# Minibinder variants against a Sphingobacteriaceae response regulator

The target was a Sphingobacteriaceae response regulator with a winged-helix DNA-binding domain.

Target sequence: MNAIDMKKILVVDDNREIREVITWLLEMEGYIVKGLDNGRDVASNIDEFTPDLIILDVMLGDVDGRDICNNLKHQELTAKLPIIMISASHDPQRLLRKSCHPNDFLPKPFDIQCLLDKVEFQLAS

Starting binder: MPPFTPEERVARAKKARYFRKLVRKAREVHGEEADETIRIMAEILAVTEQDRIDNYEVFAEVKAE

Computed backbone of the complex, before any changes:
């Protein structure tokens, strides 16, 4: 058992099945995980759950996940909270129209080990 | 006669274990409605044709084309 099994991860994706798969993968590694299906409740969930890392989808139905990322990075209390953005990056020009500065990106489709390696790296930093 | 390195064989085996665990969890949570979650697995987890060959029993519950 790795000593990181007490780390808390917030997974934000409006698609139930995608959120479930990511949640279960991370739980299998010993992380404490909470799923959230919308962008508007991210701030309150950070306060209540106190995550050590956020996995944040770009396409959240109600809001653009990149706006959430920018907001968190510009607030002193959350600026150092690691954020991994997940996106389907098939159109680079559309992605460049709204920049954000997450700690890492994970394209869809993604490799399981790539997700887990990126999470471990961010939590050890 | 597979050309895979030892490292590639370990990675394939590890990926196969994740697929089995995910399917088991989906059935535990959703019962007979697990097929949609299993189908989404194939779309977001970079499942290859080799993965489908390696994990036939895991993917037998979803319609394969």
């Amino acid at each position: 058992m790795n000593a990181i099994d007490m780390k808390k991860i917030l997974v934000v994706d409006d698609n139930r099945e995608i959120r479930e798969v990511i949640t279960w993968l991370l739980e299998m590694e010993g992380y404490i995980v909470k799923g959230l299906d919308n962008g508007r409740d991210v701030a309150s969930n950070i306060d209540e759950f106190t995550p050590d890392l956020i996995i944040l989808d770009v396409m959240l139905g109600d809001v653009d996940g990149r706006d959430i990322c920018n907001n968190l990075k510009h607030q002193e209390l959350t600026a150092k909270l690691p954020i991994i953005m997940i996106s389907a990056s098939h159109d680079p020009q559309r992605l460049l129209r709204k920049s954000c500065h997450p700690n890492d990106f994970l394209p869809k489709p993604f490799d399981i080990q790539c997700l887990l390696d990126k999470v471990e790296f961010q939590l050890a930093s | 006669m597979p050309p895979f390195t030892p490292e590639e064989r370990v990675a394939r085996a590890k990926k196969a274990r994740y697929f089995r665990k995910l399917v088991r969890k989906a059935r535990e949570v959703h019962g007979e409605e697990a097929d949609e979650t299993i189908r989404i697995m194939a779309e977001i987890l970079a499942v290859t044709e080799q993965d489908r060959i390696d994990n036939y029993e895991v993917f037998a519950e979803v319609k394969a084309e």

Every structure and outcome here came from computational prediction, not from measurement.

## Mutant 1: A26W+E36N+L45Y

In the starting binder, our first reference, Ala26 on helix 1 touched target Trp24. On helix 2, Glu36 sat near target Glu17, and Leu45 lay against target Val21, Phe110 and Ile112. The mutant was predicted to bind far worse. Trp26 reached additional target residues, but Asn36 made no stable contact, Tyr45 lost Ile112, and hydrogen bonds elsewhere disappeared. The larger rings may have crowded the interface.

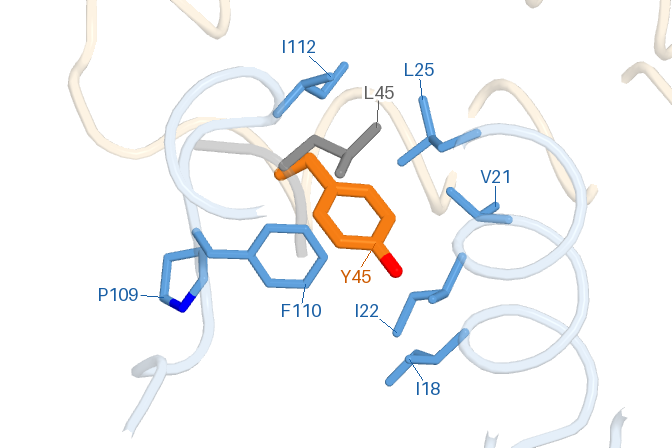
L45Y near target Val21, Phe110 and Ile112, with the old side chain gray, the new one orange and target residues blue. These views use one predicted model apiece and draw its polar contacts as dashes; only those that persist from model to model count as bonds in the text.

## Mutant 2: Y18L+V29L+I40L

Tyr18, on binder helix 1, covered target Leu25, Met28, Ile112 and Leu116 and hydrogen-bonded to Glu29. Binder Val29 and Ile40 touched target Trp24 and Glu17, respectively. The edits made predicted binding inferior to the reference. Leu29 and Leu40 kept those partners, whereas Leu18 lost Leu116 and Glu29, making the missing tyrosine the likeliest cause.

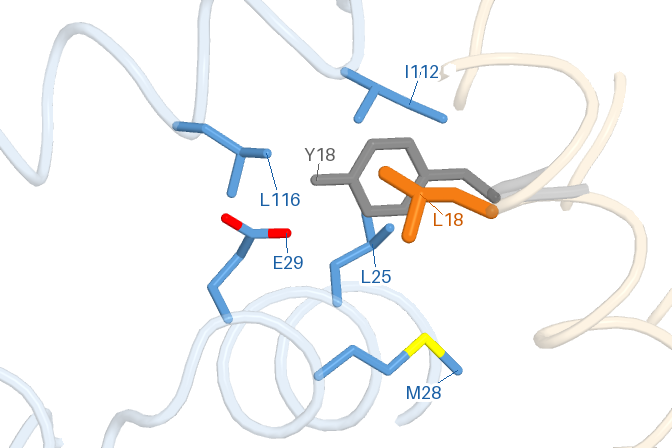
Y18L beside target Leu25, Met28, Glu29, Ile112 and Leu116.

## Mutant 3: Y18E+K25W+H30N

Along binder helix 1, Tyr18 occupied its hydrophobic patch, Lys25 rested on target Trp24, and His30 hydrogen-bonded to target Glu20. The computed effect was to reduce binding. Trp25 added target Glu27 and Met28, but Glu18 touched only target Gln113, and Asn30 lost the Glu20 bond. A carboxylate probably suited the patch poorly.

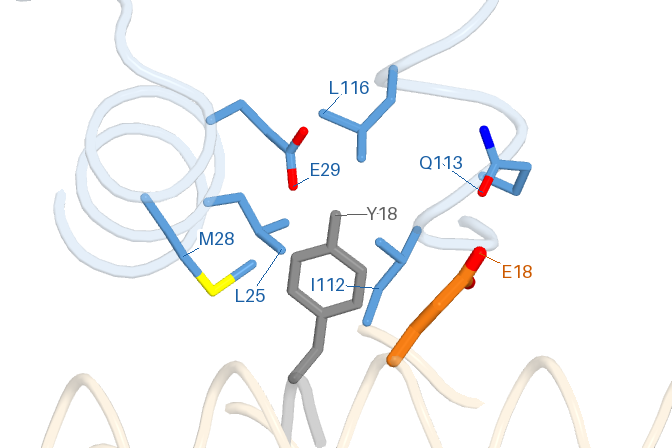
Y18E with target Leu25, Met28, Glu29, Ile112 and Gln113.

## Mutant 4: Y18R+A26K+E43P

Binder Tyr18 bridged two target helices, Ala26 faced target Trp24, and Glu43 on helix 2 grazed target Pro109. The result was a large loss in predicted binding. Arg18 hydrogen-bonded to target Gln113 but kept only Ile112 of the tyrosine's partners. Lys26 still touched Trp24, while binder Lys25 and Val29 no longer did. Pro43 may also have strained its helix.

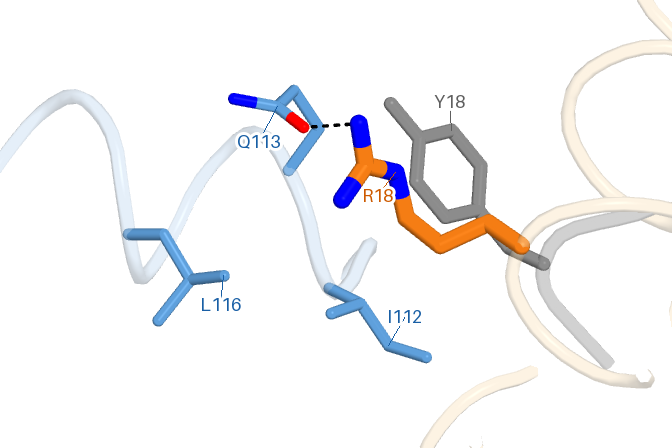
Y18R near target Ile112, Gln113 and Leu116, with the old binder superposed on the new pose.

## Mutant 5: K15H+L22H+H30D

On binder helix 1, Lys15 formed a salt bridge with target Asp111, Leu22 nestled among target Val21, Trp24, Leu25 and Met28, and His30 bonded to target Glu20. Affinity was expected to fall sharply. No reliable pose emerged, so I could only infer that added polarity at the hydrophobic center, a lost positive charge or an acid facing Glu20 was costly.

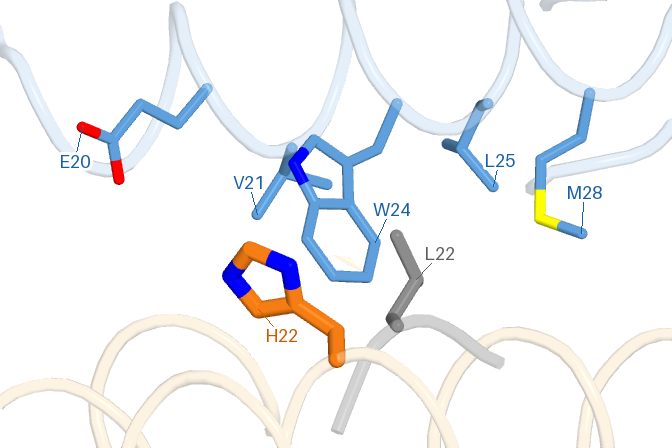
L22H among target Val21, Trp24, Leu25 and Met28.

## Mutant 6: K14Q+L22F+T37E

Binder Lys14 on helix 1 hydrogen-bonded to target Gln113, while Leu22 and, from helix 2, Thr37 both touched target Trp24. Applied to the reference, these edits strongly disfavored modelled binding. The binder could not be placed with confidence. Phenylalanine may have overfilled the leucine's space, though the other edits could have contributed.

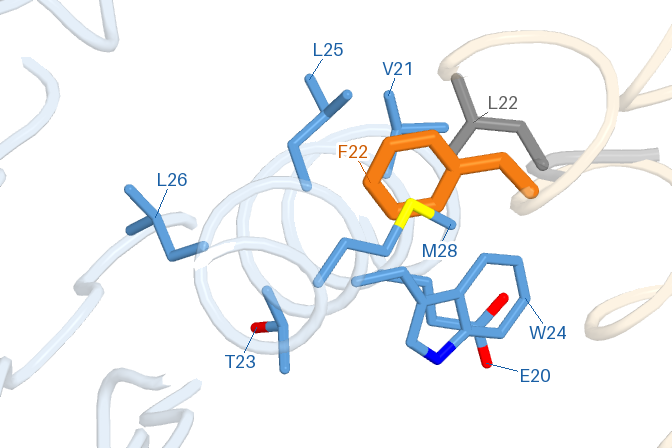
L22F superposed on the earlier pose, near target Val21, Trp24, Leu25 and Met28.

## Mutant 7: L45K

Binder Leu45 sat in the cluster formed by target Val21, Phe110 and Ile112. This mutant was predicted to bind much worse, and its pose was uncertain. One edit sufficed, probably because burying a charge among nonpolar side chains is expensive.

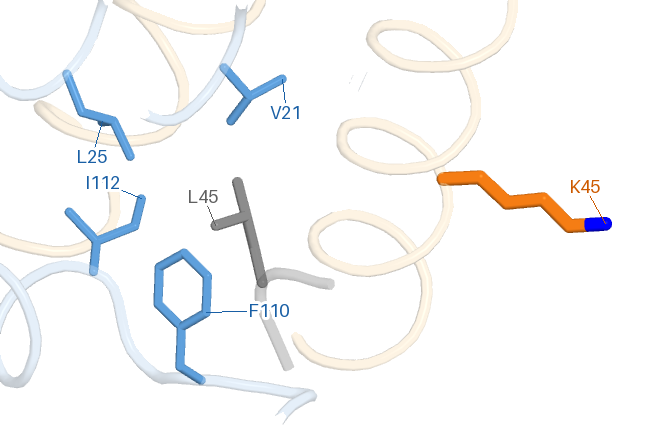
L45K superposed on the earlier pose, beside target Val21, Leu25, Phe110 and Ile112.

## Mutant 8: M41F

Met41, on binder helix 2, touched only target Val21. The edit made the binder superior to the reference in predicted binding. Phe41 kept Val21 and added target Glu17, Glu20 and Trp24, so the broad, rigid ring probably filled space that methionine had left open. Binder His30 and Thr37 gained hydrogen bonds to target Arg16, although Lys15 lost its salt bridge. This mutant became the reference.

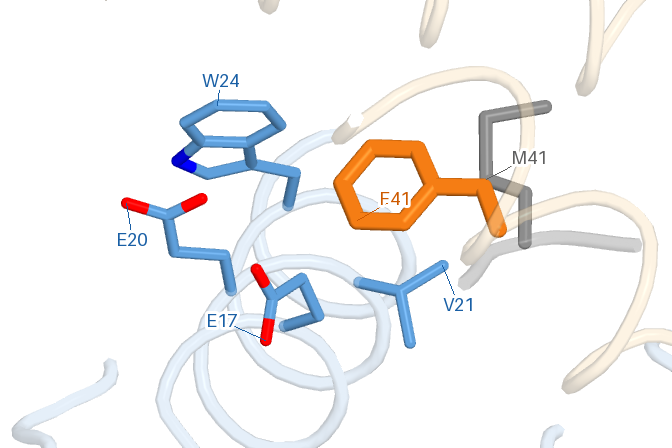
M41F against target Glu17, Glu20, Val21 and Trp24.

## Mutant 9: H30Y

Binder His30 now hydrogen-bonded to target Arg16 and Glu20. The edit did essentially nothing to computed binding. Tyr30 kept both bonds, suggesting that either polar ring could serve, and the reference stayed unchanged.

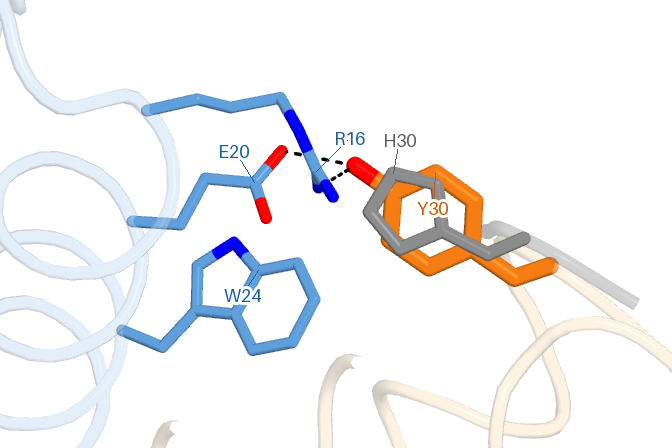
H30Y beside target Arg16, Glu20 and Trp24.

## Mutant 10: K14N+A26Y+L45K

Binder Lys14 contacted target Gln113, Ala26 met target Trp24, and Leu45 occupied the target's Phe110 cluster. The prediction was a large loss of binding, with no dependable pose. L45K had been damaging alone and could have explained this, leaving the other edits' effects unknown.

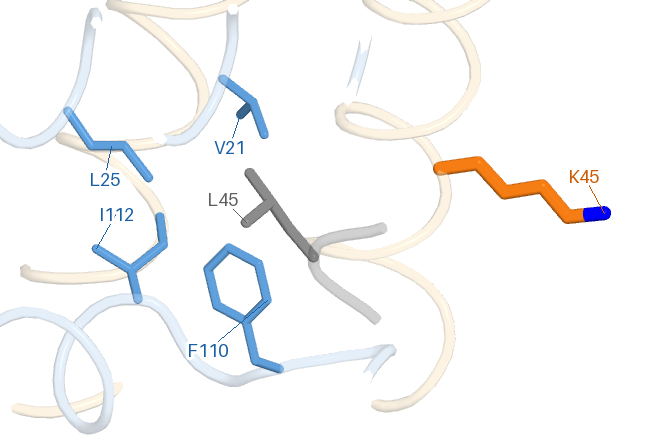
L45K overlaid on the earlier pose, with target Val21, Leu25, Phe110 and Ile112.

## Mutant 11: L22A+F41D+E43Q

Binder Leu22 and Phe41 both pressed against target Val21 and Trp24, while Glu43 brushed target Pro109. Expected affinity dropped steeply, and no convincing complex was obtained. Alanine presumably left a cavity, while aspartate would have put negative charge beside target Glu17 and Glu20.

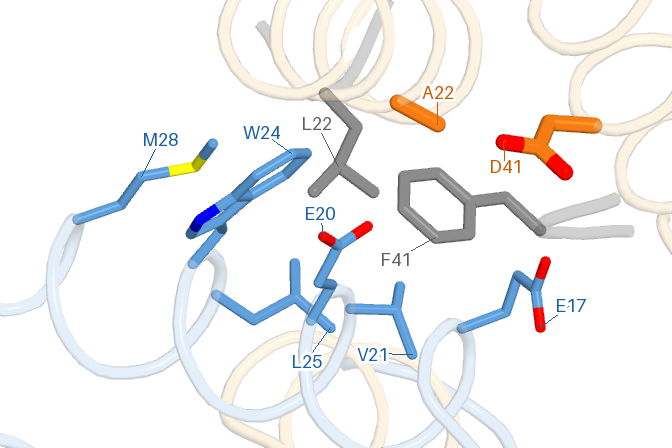
L22A+F41D superposed on the earlier pose, near target Glu17, Glu20, Val21 and Trp24.

## Mutant 12: A26E+E43R+I44P

Binder Ala26 touched target Trp24, and Glu43 skimmed target Pro109. Ile44, on binder helix 2, contacted target Glu17, Ile18, Val21 and Phe110, sharing a backbone hydrogen bond with the last. The edits heavily disfavored predicted binding and left the pose unresolved. Proline may have distorted that backbone pairing, and glutamate may have fitted poorly against Trp24.

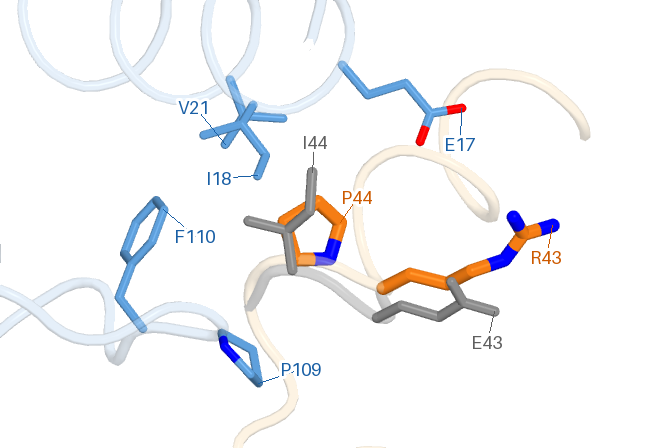
E43R+I44P near target Glu17, Ile18, Val21, Pro109 and Phe110.

## Mutant 13: Y18F+F41V+L45I

Binder Tyr18 hydrogen-bonded to target Glu29, while Phe41 and Leu45 shared target Val21. The mutant was computed to bind far worse. Phe18, lacking the hydroxyl, lost target Glu29 and also Leu116, and Val41 made no lasting contact. Ile45 retained the leucine's partners, so suspicion fell on the first two edits.

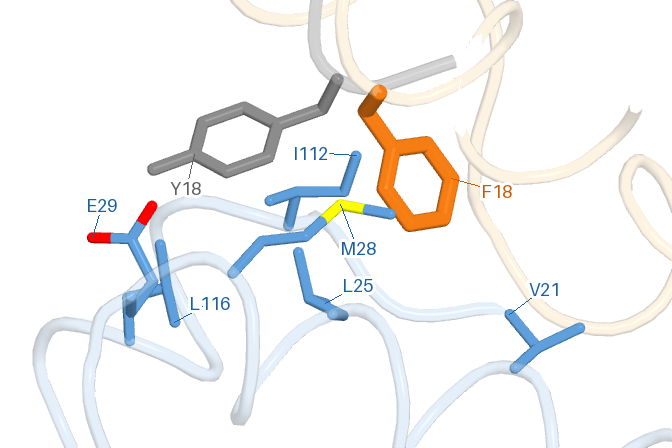
Y18F with target Leu25, Met28, Glu29, Ile112 and Leu116.

## Mutant 14: L45I

Here binder Leu45, against target Val21, Phe110 and Ile112, was edited alone. Predicted binding was on par with the reference, which was retained. Ile45 kept the same partners, suggesting that a similarly sized aliphatic residue sufficed and that mutant 13 had suffered mainly from its other edits.

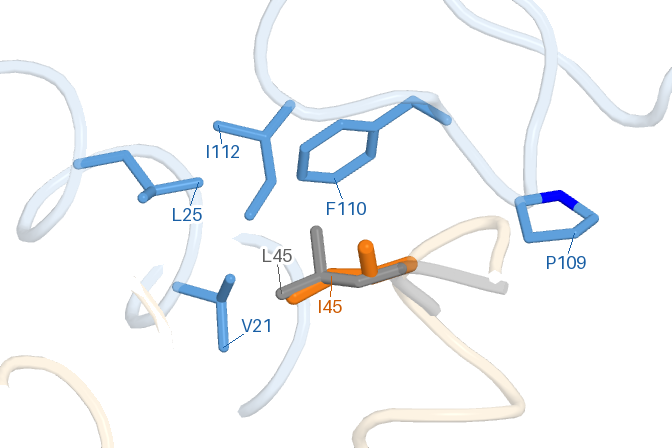
L45I beside target Val21, Phe110 and Ile112.

## Mutant 15: K25R

Binder Lys25 lay against target Trp24. The edit left modelled binding about the same and was not carried forward. Arg25 kept Trp24 and added a salt bridge to target Glu27, which perhaps gained little because water competes for such charges.

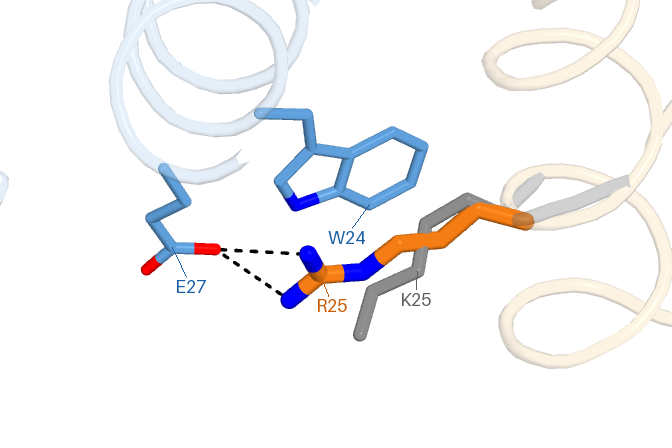
K25R next to target Trp24 and Glu27.

## Mutant 16: A16R+A26V+I40A

On binder helix 1, Ala16 had no regular target partner and Ala26 touched target Trp24. On helix 2, Ile40 met target Glu17. Predicted affinity increased, and this mutant became the reference. The new Arg16 remained unengaged, while Val26 and Ala40 kept their partners. Binder Lys15 regained its salt bridge and Val47 reached target Phe110 and Asp111, though Leu22 lost target Val21. The interface may have settled differently, but the contacts did not clearly explain the gain or single out one edit.

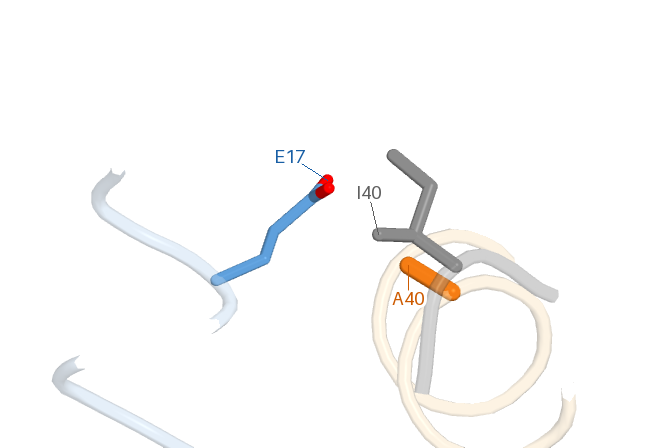
I40A beside target Glu17.

## What the predictions favored

The best design carried A16R+A26V+I40A+M41F and was predicted to bind far better than the start, with a confidently modelled interface.

Final binder: MPPFTPEERVARAKKRRYFRKLVRKVREVHGEEADETIRAFAEILAVTEQDRIDNYEVFAEVKAE

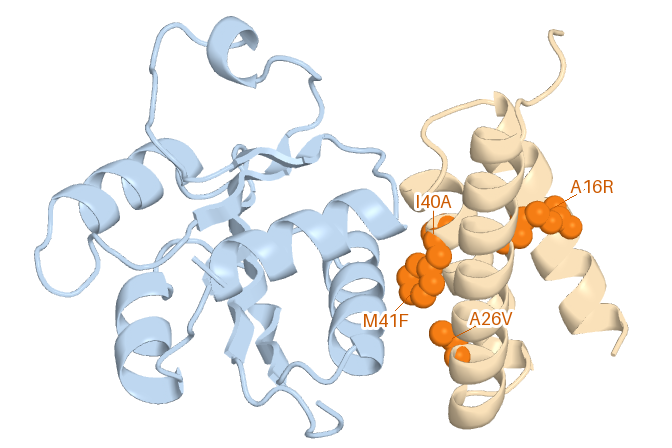
The final complex, with the target pale blue, the binder pale orange and side chains differing from the start as orange spheres.

The predictions favored a closely fitted hydrophobic face on two binder helices. Helix 1 did best with tyrosine at 18, covering the target's Leu25 and Ile112 patch while bonding to Glu29, and with leucine at 22 and a small nonpolar residue at 26 against target Trp24. Helix 2 did best with phenylalanine at 41, the only gain traced to a single edit, isoleucine at 44 with its backbone paired to target Phe110, and leucine or isoleucine at 45. Binder positions 25 and 30 accepted arginine and tyrosine, respectively, without clear benefit.

The clearest thing to avoid was lysine at binder position 45. Combined edits also argued, less directly, against replacing Tyr18 or Leu22, large or charged residues at 26, small or acidic ones at 41, and proline in helix 2.